Engineer: Which surface does this minibinder cover? Its target is a nuclear transport factor 2 family protein from an unclassified Nitrospira.

Target: MNAALMDAKQLASRYMHIVFENGDLDELYQIFHPALQFEGPLFKFASAEEYIEALKNSPPEHFGYEMIYAFEHDTTTCLIYRFTKPGVTTTMAQTFEVHHNRITHIHLIFDSSALQT

Starting binder: MLERFKGARVIYAATREEFQEAFEEAVETGEVRVVARPDGEDYDLYFRFSKDEDGRLRPELRRERRR

Here is the predicted structure of the unmutated complex.
């Protein structure tokens, strides 16, 4: 697969597969821009390496998701899904910006109080 | 101040297609508020999509459980 030919929705879908479906986290280097900016309710990362290393240090085990909406317009994709892990269910919204066929920005939103269980 | 309020409107998206149109508007124009009810959920979703200083879309999400 040539990452230069993937659109924003295809790149976001590959991200979900890698993170939620037991993918190889090193494959994220193929879809992230090196200067990736990630912003979420609990963490911010300023590079692909920083985010990928954080994922490796706390791997996404038993994560699941059920897609509710997947929207795409221009360079932006927005995924809205029900996130699950043992003892936790919460709705997440996640946007992806893509430039030059790489994800450059991720913004994740969810109610972090849902993680109390 | 008044121009900022004129640029912000609320879309009540009863369908996926209406929500998709609202998302497209948010990407094109900046600030849009959306109220949606996803199929199979017992929540209403309240979104605000706005652009930051760099022109990047920033979502805000609040959910309200229906009884």
């Amino acid at each position: 697969m040539n990452a230069a030919l993937m659109d924003a929705k295809q790149l976001a879908s590959r991200y979900m597969h890698i993170v939620f479906e037991n993918g190889d986290l090193d494959e994220l280097y193929q879809i992230f821009h090196p200067a990736l900016q990630f912003e979420g309710p609990l963490f911010k990362f300023a590079s692909a390496e920083e985010y990928i290393e954080a994922l490796k240090n706390s791997p996404p085990e038993h994560f699941g998701y059920e897609m509710i909406y997947a929207f795409e317009h221009d360079t932006t994709t927005c995924l809205i899904y029900r996130f699950t892990k043992p003892g936790v269910t919460t709705t997440m919204a996640q946007t992806f910006e893509v430039h030059h066929n790489r994800i450059t920005h991720i913004h994740l939103i969810f109610d972090s109080s849902a993680l109390q269980t | 101040m008044l121009e900022r309020f004129k640029g912000a409107r609320v879309i009540y998206a009863a369908t996926r297609e209406e929500f998709q149109e609202a998302f497209e508007e948010a990407v094109e124009t900046g600030e849009v508020r959306v109220v949606a009810r996803p199929d199979g959920e017992d929540y209403d979703l309240y979104f605000r999509f706005s652009k930051d200083e760099d022109g990047r879309l920033r979502p805000e999400l609040r959910r309200e459980r229906r009884r």

Analyst: It covers a stretch of beta sheet. The binder's first helix lies across the target's Tyr69, Phe71 and His73, while its third and fourth strands reach Ile80, Thr91 and Ile109. Residues numbered above 67 are the target's, and the others are the binder's unless I say otherwise. All structures and binding outcomes here are computed, not measured.

Engineer: What does E24A/S50T do, in the helix and third strand?

Analyst: Predicted affinity increases, and both replacements are kept. Ala24 rests against target His73 as the glutamate did, and position 50 has no lasting contact either way. Elsewhere, Arg16 gains a hydrogen bond to the backbone of target Ile68, and Leu57 meets Thr76. This mutant alone cannot assign the credit.

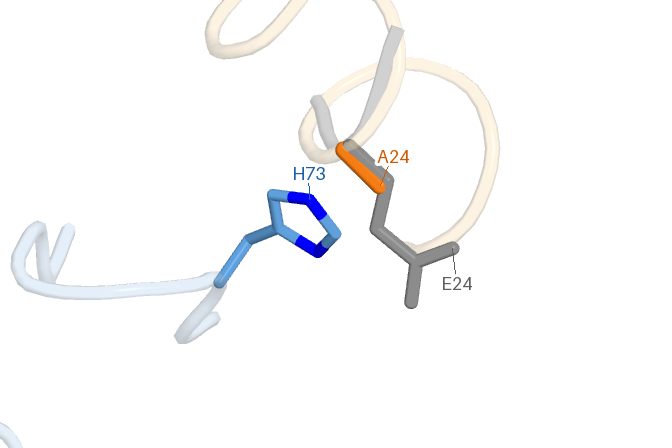
E24A beside target His73, with the old side chain gray, the new one orange and target residues blue. In every panel, a dashed line is a polar contact in that particular model; a bond that most other predictions lack is treated as absent in the text.

Engineer: And E41D/L57K, in a loop and the fourth strand?

Analyst: The pair is expected to hurt. Glu41's salt bridge to target Arg82 gives way to a hydrogen bond from the shorter aspartate to Thr91. Lys57 loses leucine's packing against Thr76 and its backbone hydrogen bond to Thr95, and the binder shifts. Either replacement could be responsible.

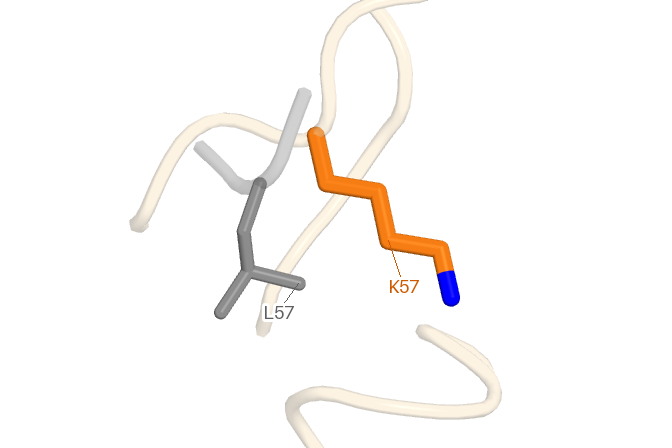
L57K, with the old binder laid onto the new pose and no target residue near enough to draw.

Engineer: What about F23L in the helix?

Analyst: Predicted affinity decreases sharply. Phe23 spreads over a target patch including Phe71, His73 and Cys78, whereas the leucine mutant cannot be placed reliably. The broad ring probably fills space that leucine cannot.

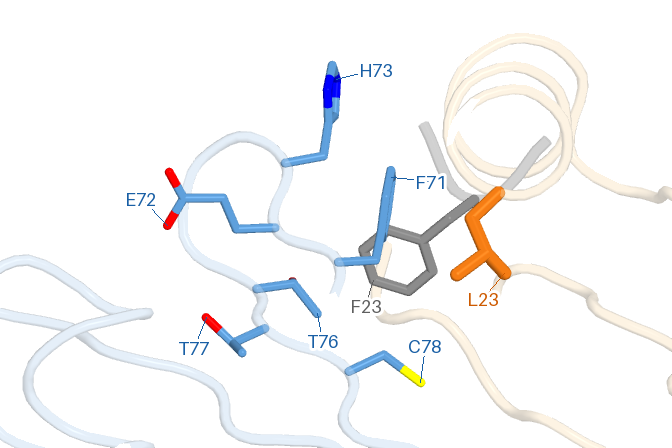
F23L with target Phe71, His73, Cys78 and their neighbors.

Engineer: How does D52N, in the third strand, fare?

Analyst: It is computed to be unfavorable. Asp52 only grazes target His107, and the uncharged asparagine holds no persistent contact, so the contacts explain little.

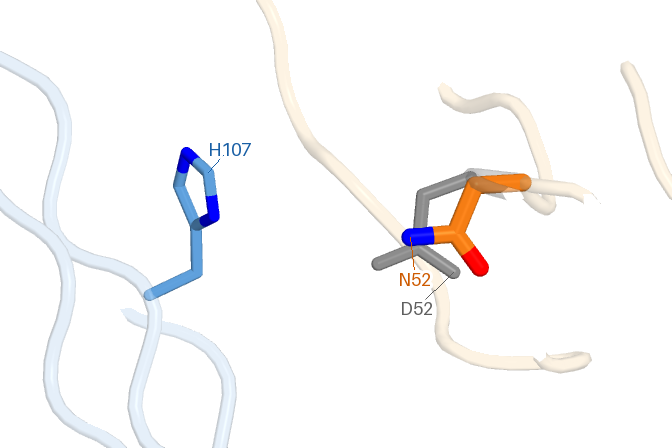
D52N near target His107.

Engineer: And F47V, in the same strand?

Analyst: This mutant is expected to be a stronger binder and becomes the best design so far. Valine hardly reaches target Ile80, which phenylalanine pressed against, but Leu45 now settles onto Tyr69 and Ile80, and Arg63 hydrogen-bonds to Thr91. A smaller residue suited to strands may let its neighbors fit more closely.

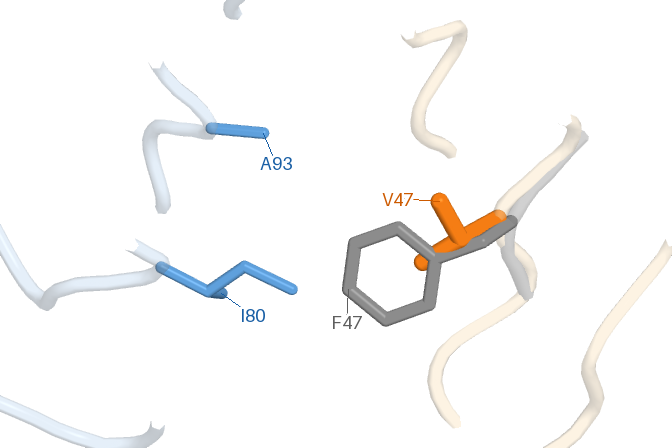
F47V with target Ile80 and Ala93.

Engineer: What happens with A36M in the second strand?

Analyst: It is expected to hurt badly. Alanine just brushes target Tyr69, while methionine lies against both Tyr69 and Ile80. Leu45 loses those same partners, and Arg63 its bond to Thr91, so methionine seems to compete for space already well used.

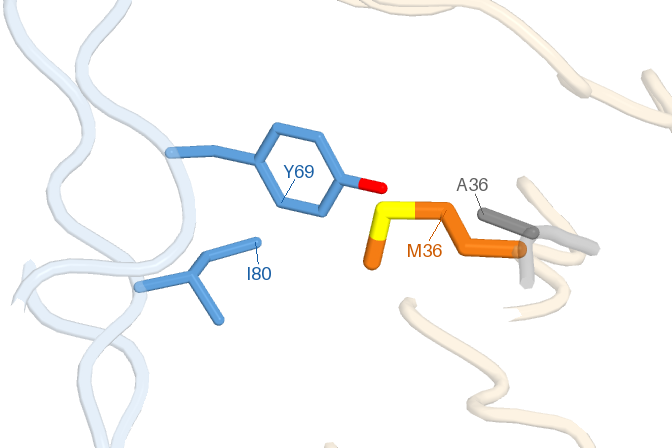
A36M with target Tyr69 and Ile80.

Engineer: What of F19R/L45E, in the helix and third strand?

Analyst: Predicted affinity decreases greatly. Arg19 keeps target Tyr69 and Phe71 but loses Ile80, Glu45 gives up leucine's contacts, and the binder moves. Charges probably suit this hydrophobic patch poorly, though the two effects cannot be separated.

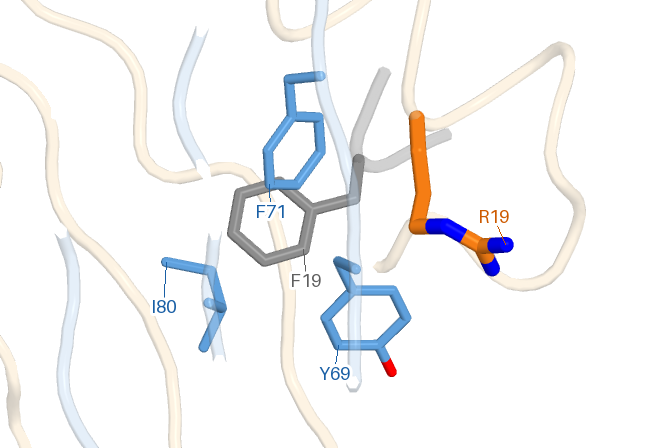
F19R with target Tyr69, Phe71 and Ile80.

Engineer: How about V27A in the helix?

Analyst: It is computed to be highly unfavorable. Valine touches target His73 and Thr76, but alanine reaches only His73. Phe23 also loses Thr77, and Leu57 loses Thr76 and Thr95, suggesting that valine's bulk supports the surrounding packing.

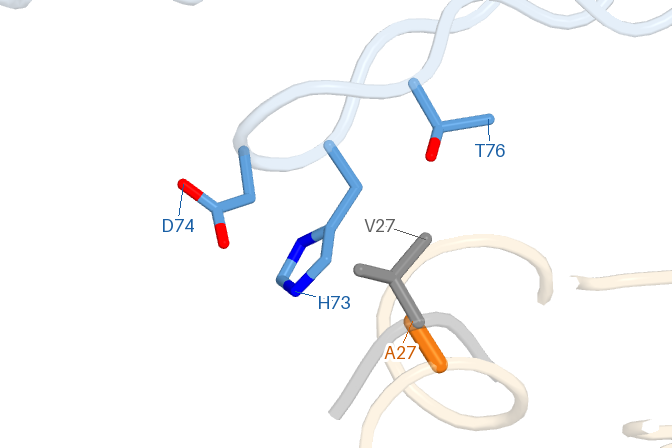
V27A with target His73, Asp74 and Thr76.

Engineer: And Q20L, two turns earlier?

Analyst: This is expected to be a much weaker binder, with no dependable placement. Gln20 lies against target Phe71 and hydrogen-bonds to the backbone of Glu72. Leucine's side chain cannot make that bond, which may be the reason.

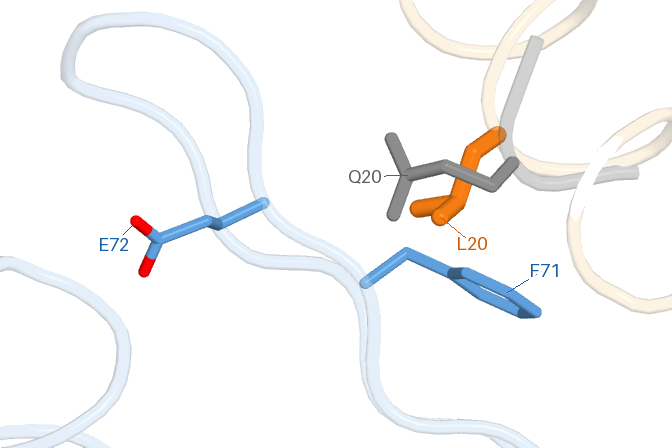
Q20L with target Phe71 and Glu72.

Engineer: What does L45Q do in the third strand?

Analyst: Predicted affinity decreases steeply. Leucine covers target Tyr69 and Ile80, and with glutamine the binding arrangement becomes uncertain. A polar amide is likely a poor partner for those greasy surfaces.

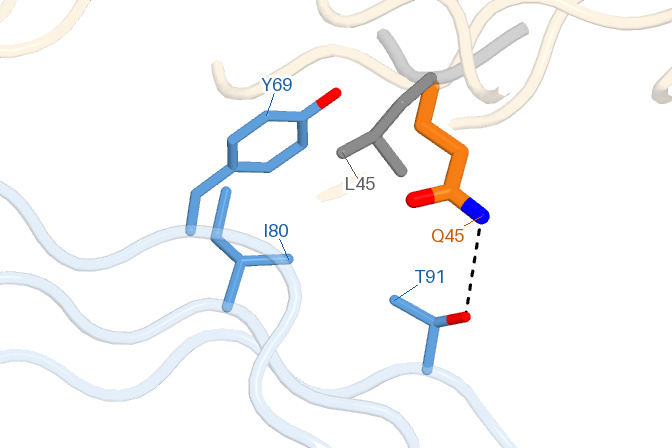
L45Q with target Tyr69, Ile80 and Thr91.

Engineer: What if A24E restores the helix's original glutamate?

Analyst: Predicted affinity is essentially unchanged, so Ala24 stays. Both residues lean on target His73. This hints that S50T mattered more in the earlier pair, although its contacts offer no explanation.

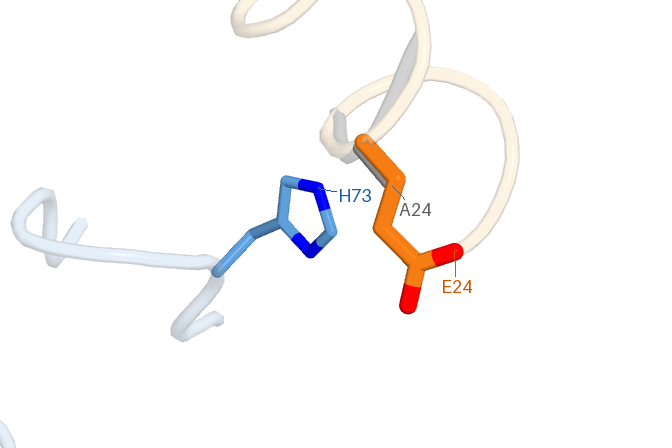
A24E beside target His73.

Engineer: And F49L/R63F, in the third and fourth strands?

Analyst: Together they are expected to hurt severely. Phe49 sits against target Cys78, and Arg63 touches and hydrogen-bonds to Thr91, but the mutant yields no trustworthy complex. The cause could be reduced bulk at 49, the missing polar group at 63, or both.

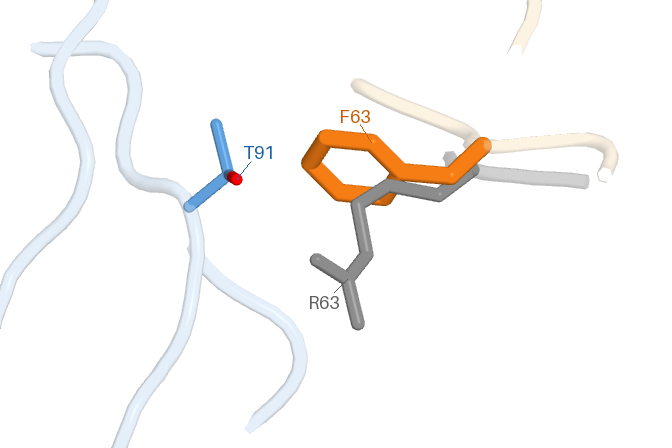
R63F beside target Thr91.

Engineer: How does tryptophan do, in L45W?

Analyst: It is computed to be very unfavorable, leaving the binder's position unresolved. The large ring may not fit where leucine meets target Tyr69 and Ile80. Taken with glutamine, this suggests that both size and hydrophobicity count.

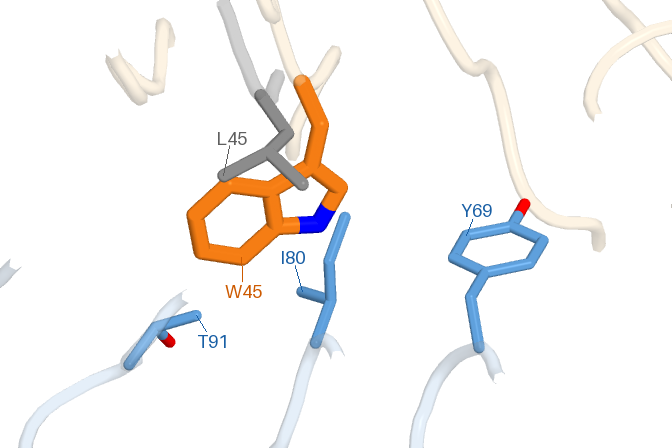
L45W with target Tyr69, Ile80 and Thr91.

Engineer: Back in the helix, what about F23M?

Analyst: Predicted affinity decreases by a wide margin. Of the ring's target partners, methionine retains only Phe71, and Ala24 and Glu28 let go of His73. As with leucine, hydrophobicity apparently cannot substitute for a flat aromatic face.

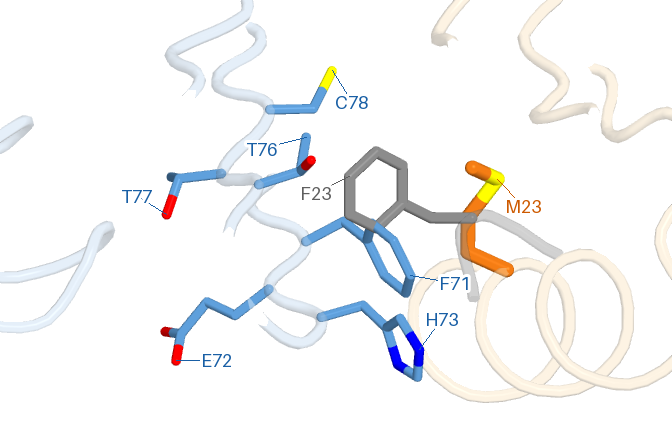
F23M with target Phe71, His73, Cys78 and nearby residues.

Engineer: And E28D/Y43S, in the helix and third strand?

Analyst: That mutant is expected to be a far weaker binder, and its placement is unreliable. Glu28 touches and hydrogen-bonds to target His73, while Tyr43 skims Ile68 and Thr91. The shorter side chains may fail to reach, but neither can be blamed alone.

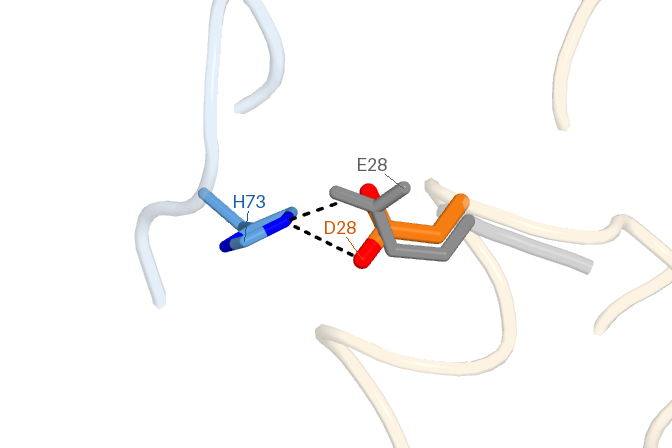
E28D beside target His73.

Engineer: What comes of the loop replacement R37M?

Analyst: It is expected to hurt greatly. Arginine scarcely meets target Tyr69, whereas methionine packs against Tyr69 and Phe71. Pro38 trades its Ile68 contact for a backbone hydrogen bond to Tyr69, binder Asp39 takes over the Arg82 salt bridge from Glu41, and Phe23 loses Thr77. The rearrangement may cost more than the new contacts return.

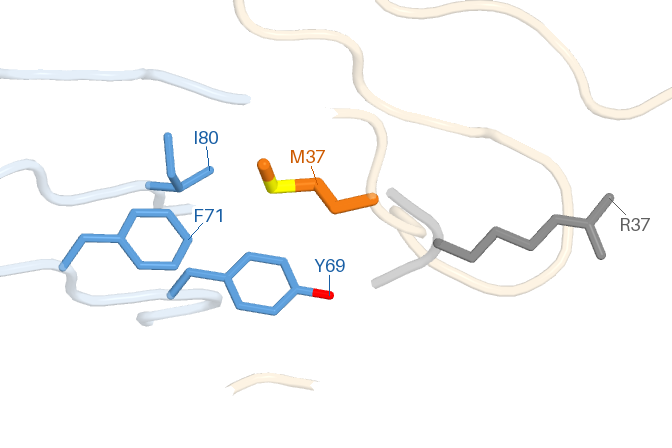
R37M with target Tyr69, Phe71 and Ile80.

Engineer: And Q20M in the helix?

Analyst: Predicted affinity decreases drastically, and no convincing complex emerges. Methionine is about as long as glutamine but, like leucine, cannot replace its hydrogen bond to the target's Glu72 backbone. That again points to the amide.

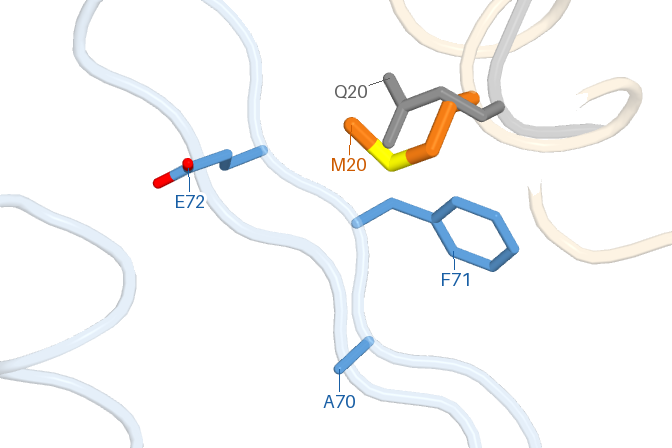
Q20M with target Ala70, Phe71 and Glu72.

Engineer: What does P59V do in the fourth strand?

Analyst: It is expected to help, and it is carried forward. Proline touches target Ala93, Thr95 and Ile109, and valine only Ile109. Leu57's backbone hydrogen bond moves from Thr95 to His107, and Phe49 leaves Cys78. Proline lacks a backbone NH and distorts strands, so replacing it may let this strand sit better.

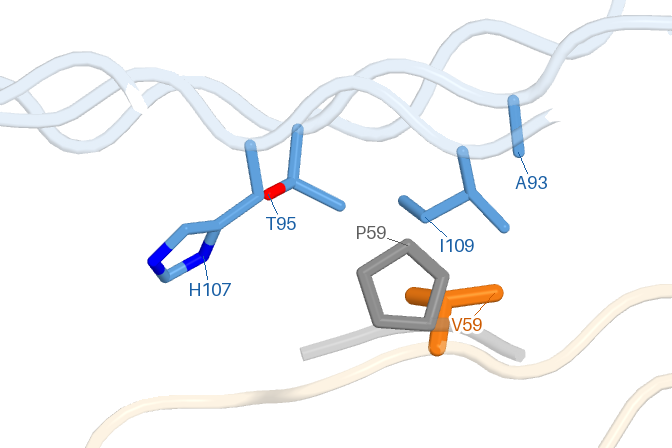
P59V with target Ala93, Thr95, His107 and Ile109.

Engineer: And V59L at that position?

Analyst: Predicted affinity stays level with the best design so far, so valine remains. Leucine adds target Ala93 to the Ile109 contact, while Leu57 loses its bond to His107. Removing proline therefore seems more important than that particular bond.

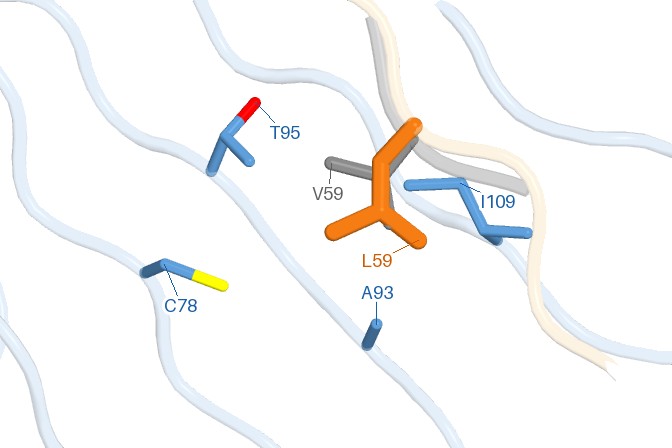
V59L with target Cys78, Ala93, Thr95 and Ile109.

Engineer: Where does that leave the design?

Analyst: The best overall carries E24A/F47V/S50T/P59V. It is expected to be a much stronger binder than the start, and its interface is modelled with confidence.

Final binder: MLERFKGARVIYAATREEFQEAFAEAVETGEVRVVARPDGEDYDLYVRFTKDEDGRLRVELRRERRR

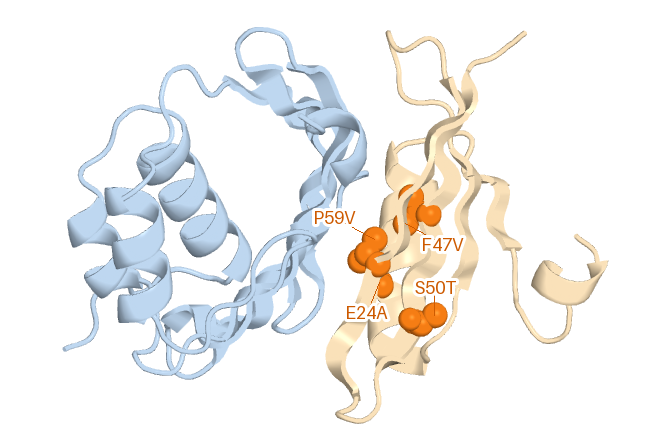
The final complex, with the target pale blue, the binder pale orange and side chains that differ from the start as orange spheres.

Engineer: What does this target want from a binder?

Analyst: On the helix, the predictions favor aromatic Phe23 over the target's Phe71 to Cys78 patch, Val27's bulk beside it, and Gln20's amide on the Glu72 backbone. Target Tyr69 and Ile80 suit hydrophobic cover from Phe19 and a medium-sized Leu45, with small residues at 36 and 47 apparently leaving room. Opposite Ile109, valine or leucine at 59 is preferred to proline.

Polar links surround this core, though their separate contributions are unknown: Glu28 to His73, Glu41 to Arg82, Arg58 to target Glu39, and Arg63 to Thr91. The predictions argue against polar or oversized residues at 45, aliphatic substitutes at 20 or 23, and methionine at 36 or 37, where new contacts come at the expense of existing ones.